A phenylalanine on a β-strand, next to a loop of aromatic and charged residues, marks this site on the molybdopterin-guanine dinucleotide biosynthesis protein B (MobB) domain-containing protein from Mariniphaga. The binder is a 63-residue minibinder. All structures and binding outcomes here are computed, not measured.

Target sequence: MKYMPNILIVKGSGRNVGKTVSACQIIRQLAESHAPVGIKISPHFHRLDEKQKFIHFSPDFVIVEERNINGKDSSRMLQAGAKKVFYIQAKNDYLPQAVEMVLQQINSINPVVIESGGLYDFWEPGLLVYIEGEELKKESNIRPHSTVIRLSSGEAQNFDWKKVHFNNGKFTIDA

Starting binder: VQRFDLPGGYILEIQLLVYDDPDADDDDRLIEYIYIVLIDPDGRKLVFAFQEKDGEWKLIYVN

Modelled complex:
């Protein structure tokens, strides 16, 4: 399994567990001393604005760069201080290909914060943030060797993200 | 996909892409694209995508 030490994945047990809020809080913390890149991934296709910058279009995935701070939910990572934000709509099997294409665009050692339910199945991140809602659906399938912060939705609201560090291209956490 | 062999060894491929947005209202659930690939004799691809909006087709992507 490919190891990606410069990537932090925010994953949840289901919808609306606080993934986007937590991703933005992490980005805000990282932006104090780094230039974080945000990536939001949807497993579903939604209508997109024709005025957005399309980086890639194919039948299986689409990549858009968010450029405007305009009050839309998709601009929340930019408002949090991300250097760049990409929005990906992709069928599950295309997640590695789509994210690799984005990573080639930035071509740096920037910390990358990815909100994704599915990418953890393909890659080992430097840090996994797993947010568990009240309605437990299934076992999380967190691998034993992963570096993980596991939080309930309530705990995520007040978690001290200063415990997350990025040094020499790698995410670490305080003991 | 509809495929057309053109003079000079060019190939034109045209595909209507239809996606269902699970979060949209019924009258906005379908997302339609026209996806066009022109392949030259050397195998190089020029890609266009058009999105349907309000009965019109808007060019949204060229590689």
């Amino acid at each position: 399994m490919k190891y990606m030490p410069n990537i932090l994945i925010v994953k949840g047990s289901g919808r609306n567990v606080g993934k986007t809020v937590s991703a933005c809080q992490i980005i805000r913390q990282l932006a104090e001393s780094h230039a974080p890149v945000g990536i939001k991934i949807s497993p579903h296709f939604h209508r997109l604005d024709e005025k957005q910058k399309f980086i890639h279009f194919s039948p299986d995935f689409v990549i858009v760069e968010e450029r405007n701070i305009n009050g839309k939910d998709s601009s929340r990572m930019l408002q949090a201080g991300a250097k760049k934000v990409f929005y990906i709509q992709a069928k599950n099997d295309y997640l590695p290909q789509a994210v690799e294409m984005v990573l080639q665009q930035i071509n740096s050692i920037n910390p990358v914060v990815i909100e994704s339910g599915g990418l953890y199945d393909f890659w080992e991140p430097g840090l996994l943030v797993y947010i568990e809602g009240e309605e437990l659906k299934k076992e999380s399938n967190i691998r034993p060797h992963s570096t993980v912060i596991r939080l309930s939705s309530g705990e995520a609201q007040n978690f001290d993200w200063k415990k997350v560090h990025f040094n020499n291209g790698k995410f670490t956490i305080d003991a | 996909v509809q495929r057309f062999d053109l003079p000079g060894g060019y190939i034109l491929e045209i595909q209507l892409l239809v996606y269902d947005d699970p979060d949209a209202d019924d009258d906005d659930r379908l997302i339609e694209y026209i996806y066009i690939v022109l392949i030259d004799p050397d195998g190089r691809k020029l890609v266009f995508a058009f999105q349907e909006k309000d009965g019109e087709w808007k060019l949204i992507y060229v590689n």

In the starting model, binder residues L17, Y33, Y35, A49, I60 and Y61 gather around that phenylalanine, target F57. Binder Y19, D21 and I31 meet the target loop along F45, H46 and R47. Each trial alters the parent, meaning the best design so far. Below, residues belong to the binder unless marked as the target's.

## Trial 1: I31E

I31, on strand 3, rests against target F45, H46 and R47. Given I31E, the variant is expected to fall far short of the parent in binding. No reliable bound pose emerges. A likely reason is the cost of stripping water from a carboxylate placed where a hydrophobic side chain covered the loop.

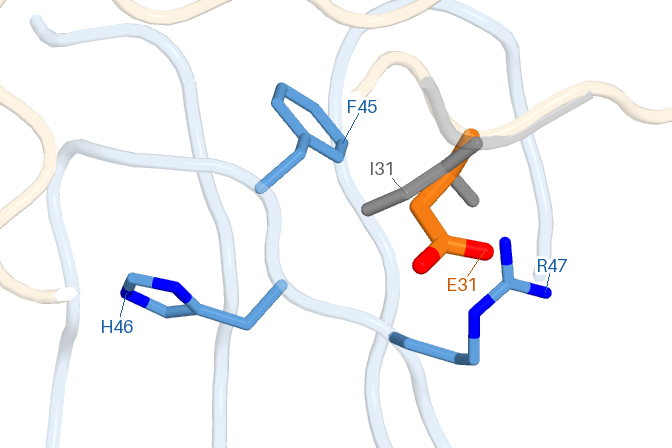
I31E laid onto the parent's pose near target F45, H46 and R47, with the old side chain gray, the new one orange and target residues blue. In every panel, a dashed line is a polar contact in that particular model; a bond that most other predictions lack is treated as absent in the text.

## Trial 2: Y19K

On strand 2, Y19 touches target F45 and hydrogen-bonds to the backbone of target P59. The Y19K form is predicted to grip less tightly than the parent. Lysine keeps both contacts, but L17 leaves target F57 and K53 loses its salt bridge to target E50. A flexible chain may support the interface less well than a ring.

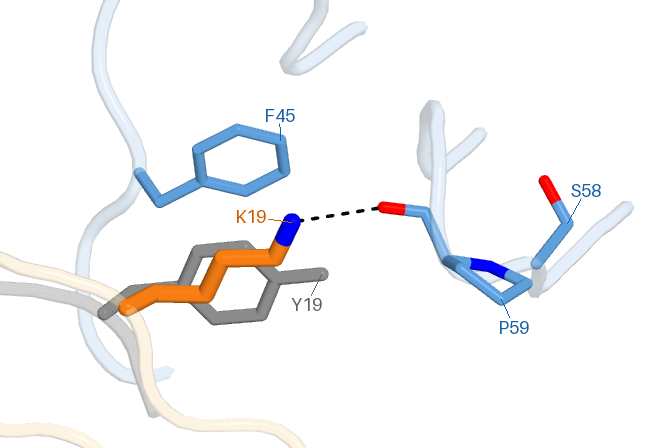
Y19K beside target F45, S58 and P59.

## Trial 3: Y61L

Y61, on strand 5, lies across target F54, H56 and F57. The predictions make Y61L a loser for binding. Leucine reaches the same residues, yet neighbouring I60 loses target E50 and F57. The broad tyrosine ring probably fits this aromatic patch better.

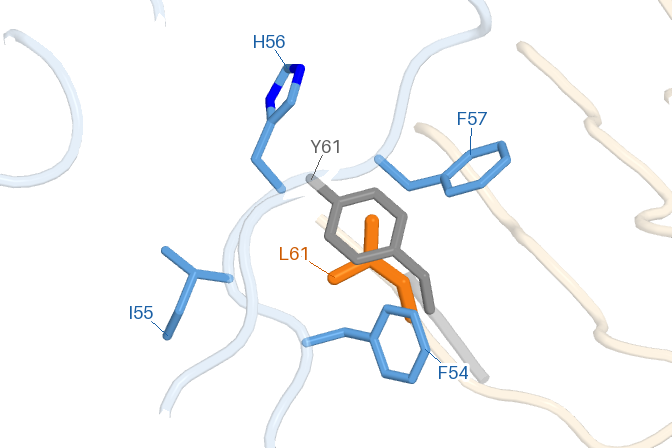
Y61L with target F54, I55, H56 and F57.

## Trial 4: Y19F

Y19F keeps the ring that meets target F45 and removes the hydroxyl that bonds to the target P59 backbone. With it in place, modelled binding is worse than the parent's. The ring contact survives and only the hydrogen bond disappears, suggesting that the hydroxyl contributes too.

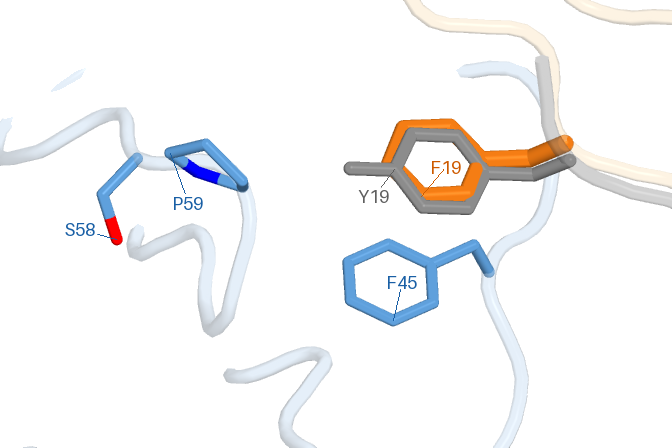
Y19F near target F45, S58 and P59.

## Trial 5: L17V/K53S

L17, on strand 2, contacts target F57 and P59, while K53, on strand 4, pairs with target E50. The L17V/K53S variant is computed to bind far less strongly than the parent. Valine reaches only target P59, serine merely grazes target R47, and P22 loses target H44. Lost packing, the missing salt bridge or both could be responsible.

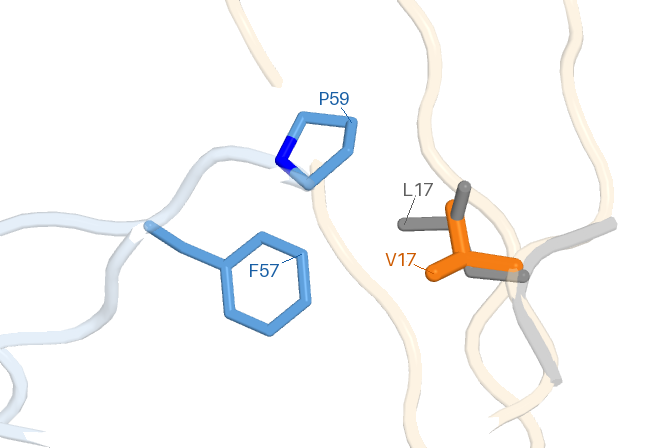
L17V with target F57 and P59.

## Trial 6: D21E/I31M

Loop residue D21 touches and hydrogen-bonds to target H46, and I31 covers target F45 through R47. Applied together, D21E/I31M is predicted to be very detrimental to binding. The variant cannot be placed on the target with confidence. Both substitutions keep their chemical class but add length and flexibility, so shape may matter here, though their effects cannot be separated.

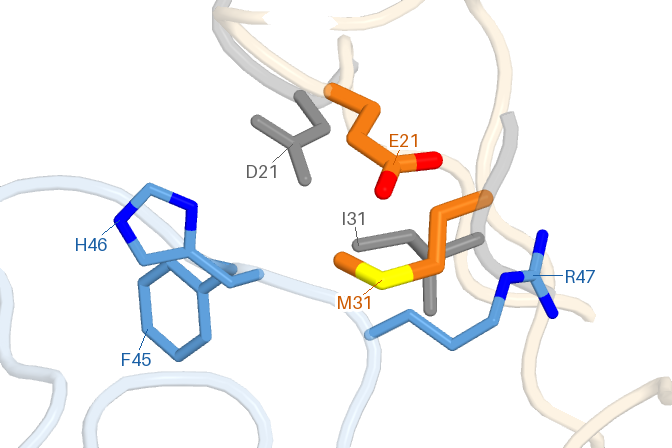
D21E/I31M beside target F45, H46 and R47.

## Trial 7: Q51K

Q51, on strand 4, hydrogen-bonds to the backbone of target L48. Given Q51K, the variant is expected to roughly equal the parent in binding, and the parent stays. Lysine keeps the bond but brings positive charge near target R47. D21 and D28 gain hydrogen bonds with that arginine while E52 loses its own, so gains and costs may cancel.

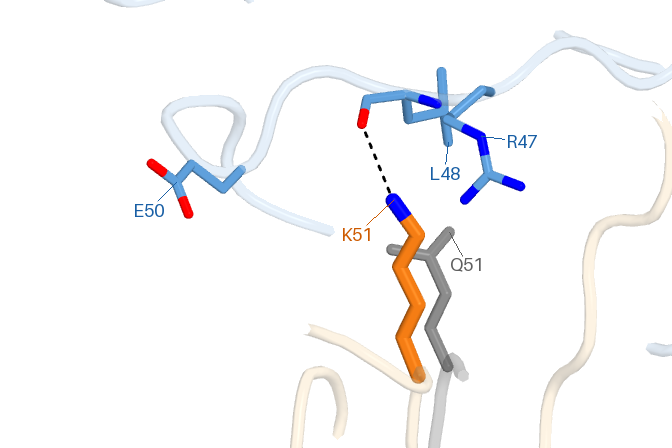
Q51K among target R47, L48 and E50.

## Trial 8: Q15E/I31F

Q15, on strand 2, only brushes target P59, whereas I31 sits against target F45, H46 and R47. The Q15E/I31F form is predicted to grip more tightly, and it becomes the parent.

F31 meets the same loop residues, and E15 makes no lasting contact. D21 and Q51 gain hydrogen bonds to the backbones of target R47 and E50, respectively, and K58 reaches target E50. The D23 salt bridge to target R15 and the E52 bond to target R47 are lost. An aromatic ring plausibly covers the loop more fully, but neither substitution is tested alone.

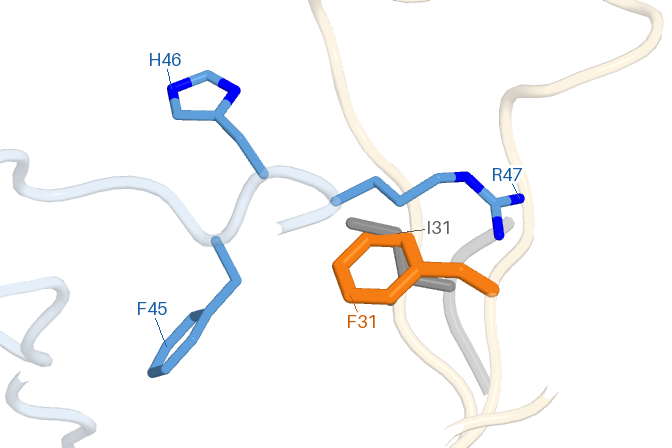
I31F against target F45, H46 and R47.

## Trial 9: Y19M/F31Q

Y19 links target F45 with the P59 backbone, and F31 spans target F45 through R47. By prediction, Y19M/F31Q is a heavy loser for binding against the new parent. No dependable pose is found. Removing both rings beside target F45, one of them for a polar amide, probably leaves too little packing surface.

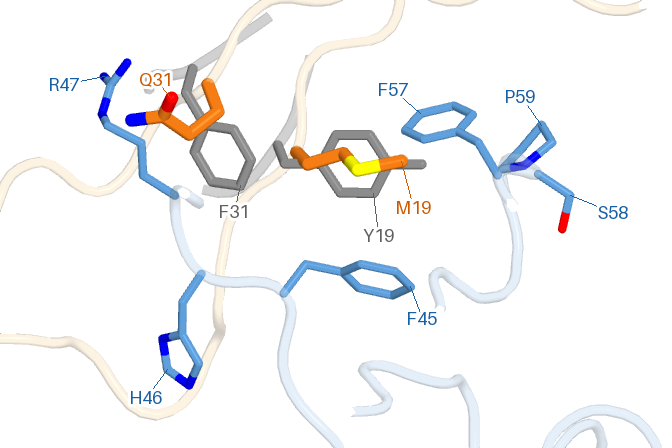
Y19M/F31Q laid onto the parent's pose, with target F45, H46, R47, F57, S58 and P59.

## Trial 10: Y61K

In this parent, Y61 contacts target F54, I55, H56 and F57. With Y61K in place, the target is expected to be engaged far worse. Lysine hardly reaches target F54, and L17 comes off target F57. Alongside the milder result for leucine, this suggests that the patch needs hydrophobic bulk, preferably a ring.

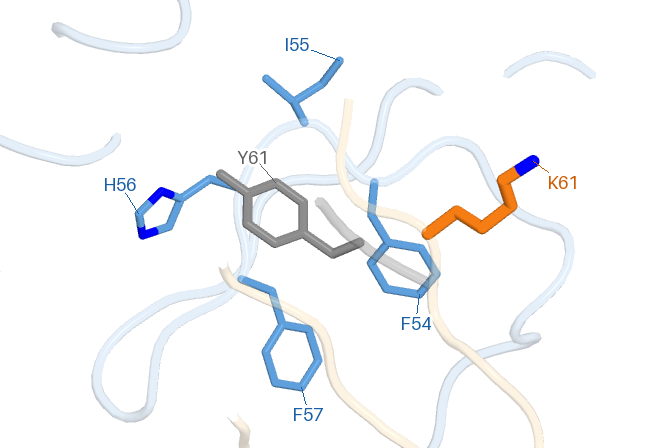
Y61K beside target F54, I55, H56 and F57.

## Trial 11: Y19W/F31N

Y19W/F31N replaces the tyrosine at target F45 and P59 and the phenylalanine over target F45 through R47. In the model, the variant seems to bind less strongly than the parent. Tryptophan spreads across target F45, F57, P59 and V62 without the hydrogen bond, while asparagine retains only target R47. The larger ring may partly offset the reduced coverage of the loop.

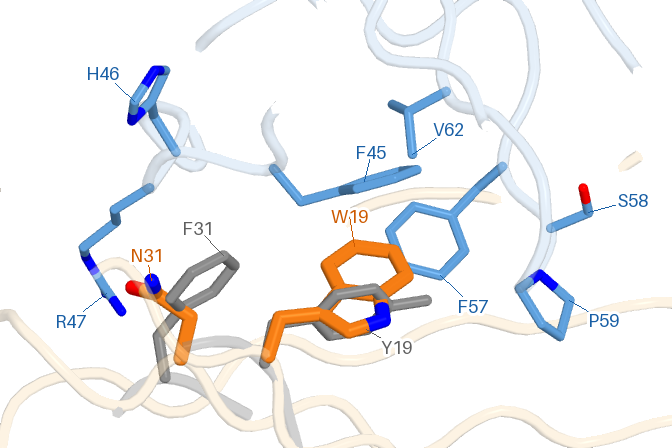
Y19W/F31N with target F45, H46, R47, F57, S58, P59 and V62.

## Trial 12: L17I/D20V

On strand 2, L17 touches target F57 and P59, and D20 skims target F45. L17I/D20V is predicted to be strongly detrimental to binding. V20 remains peripheral, while isoleucine loses target F57, as valine did at position 17. Branching close to the backbone may deny that position its reach, although both trials include another substitution.

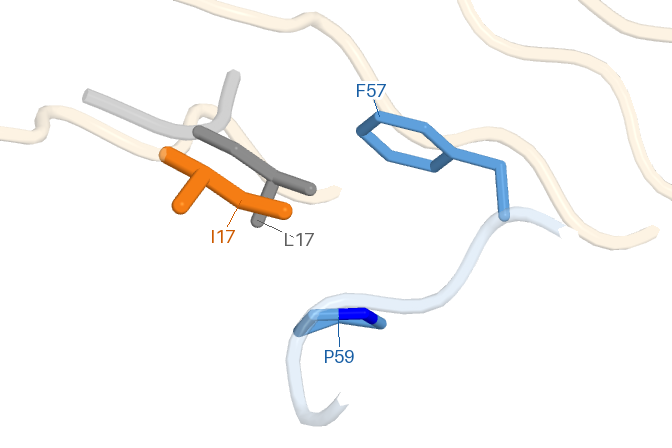
L17I near target F57 and P59.

## Trial 13: Y33L

Y33, on strand 3, leans on target F57. Given Y33L, binding is expected to fall short of the parent's. Leucine preserves that contact, but L17 loses it, and contacts around target R47 rearrange, bringing the like-charged K53 close. Tyrosine may help seat the target's ring among its binder neighbours.

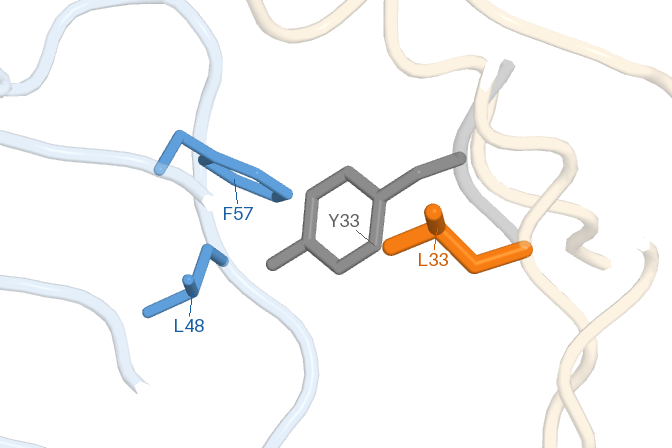
Y33L with target L48 and F57.

## Trial 14: D21R

D21 now hydrogen-bonds to both target H46 and the target R47 backbone. The D21R form is predicted to grip far less tightly. Arginine keeps the histidine contacts but loses the backbone bond, and P22 and D23 lose their packing against the target loop. Its bulk or reversed charge probably unsettles the binder's loop, outweighing a new salt bridge from E52 to target R47.

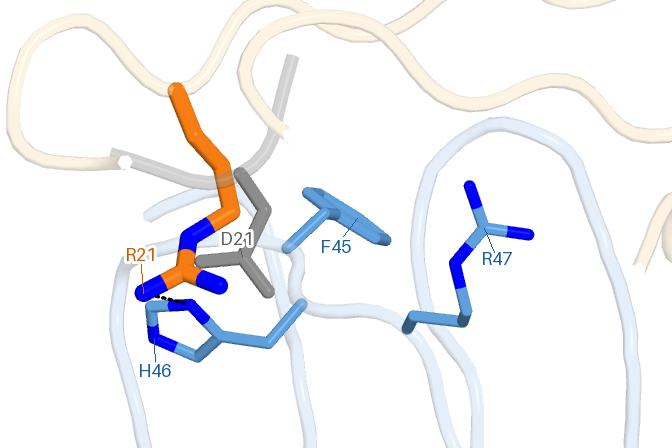
D21R beside target F45, H46 and R47.

## Trial 15: F31L/Y35W

On strand 3, F31 covers target F45 through R47, and Y35 lies along target F57, S58 and P59. The predictions make F31L/Y35W a loser for binding by a wide margin. Leucine keeps the same partners, tryptophan loses target S58, and the hydrogen bonds gained in trial 8 disappear. A smaller side chain at 31, a bulkier one at 35, or both may shift the fit.

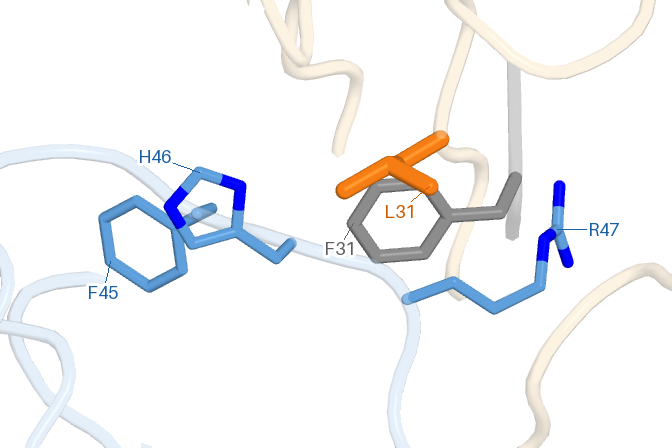
F31L against target F45, H46 and R47.

## Trial 16: D23V/K58Q

Loop residue D23 touches target H46, and K58, on strand 5, touches target E50. With D23V/K58Q in place, computed binding is worse than the parent's. Valine still meets the histidine, but glutamine has no stable partner, and Q51 and I60 lose contacts with target E50. Positive charge near that glutamate may help, though D23V could share the blame.

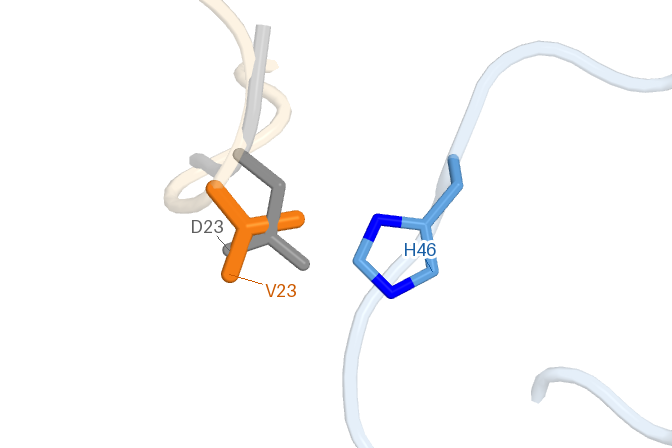
D23V next to target H46.

## Trial 17: F31Y/A49K

F31 faces target F45 through R47, and A49, on strand 4, sits against target F57. The F31Y/A49K variant is predicted to bind far less strongly than the parent. It has no trustworthy pose. A long, charged lysine probably fits poorly where a methyl group met the target's ring, but the added hydroxyl at 31 cannot be excluded as a cause.

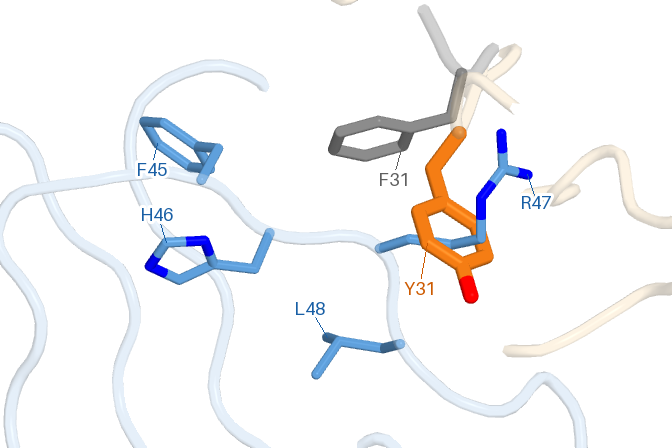
F31Y laid onto the parent's pose, with target F45, H46, R47 and L48.

## Trial 18: L30I

L30, on strand 3, hydrogen-bonds through its backbone to target R47. Applied to this parent, L30I is predicted to be beneficial for binding, and it is carried forward. Isoleucine itself only grazes the arginine, but D28 now lies against it in a salt bridge, and E52 regains its backbone bond to it. D21 loses its bond to that residue's backbone, and P22 leaves target H44 and H46. The benefit appears indirect, perhaps through repositioning of the loop carrying D28.

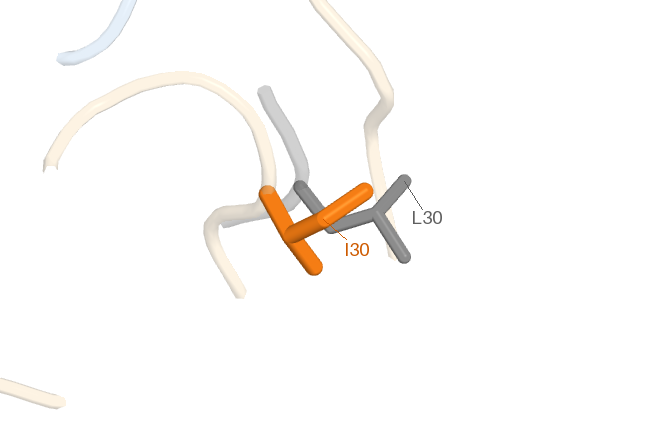
L30I, with no target residue close enough to be drawn.

## Trial 19: A49S

A49 presents its methyl group to target F57. Given A49S, the variant is expected to fall far below the parent in binding. Serine still touches the ring, but L17 no longer does, D28 loses its packing with target R47, and Q51 loses its bond to target E50. Even a small hydroxyl may be costly in this nonpolar spot.

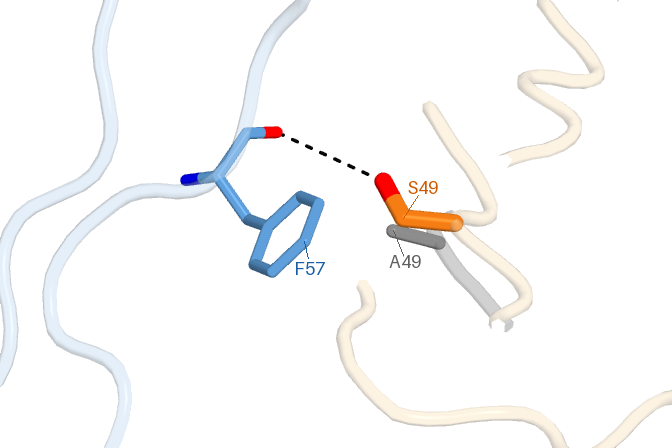
A49S against target F57.

## The resulting design

The overall best design carries Q15E/L30I/I31F. It is predicted to bind far better than the starting binder, and its interface is modelled with confidence.

Final binder: VQRFDLPGGYILEIELLVYDDPDADDDDRIFEYIYIVLIDPDGRKLVFAFQEKDGEWKLIYVN

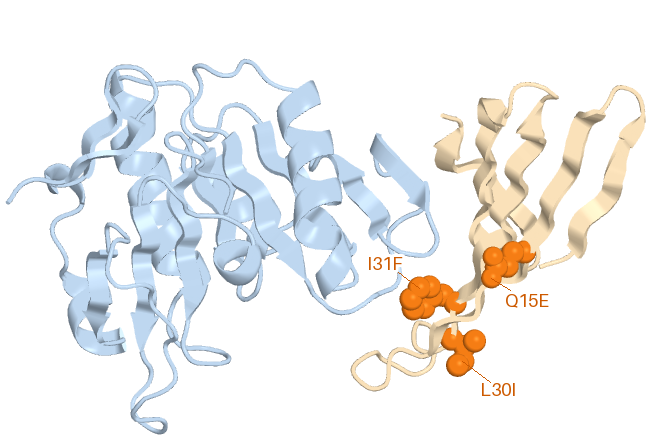
The final complex, with the target pale blue, the binder pale orange and the side chains changed by Q15E/L30I/I31F as orange spheres.

## What this target wants

The predictions favor a close-fitting, largely nonpolar surround for target F57: leucine at 17, tyrosines at 33 and 35, alanine at 49 and isoleucine at 60. Tyrosine at 61 extends that surface along target F54 through F57.

At the target loop, they favor phenylalanine at 31, aspartate at 21 beside target H46, and tyrosine at 19 against target F45, although that tyrosine's hydrogen bond is absent from the final model. Complementary charges complete the interface, with D28 meeting target R47 once position 30 is isoleucine, and K53 and K58 beside target E50. Position 51 can donate its hydrogen bond from either glutamine or lysine.

The predictions argue against charge at 31 or 61, polarity at 49, arginine at 21, and giving up the rings at 19, 33 or 61. Evidence from paired substitutions also cautions, less firmly, against β-branched residues at 17 and polar amides at 31.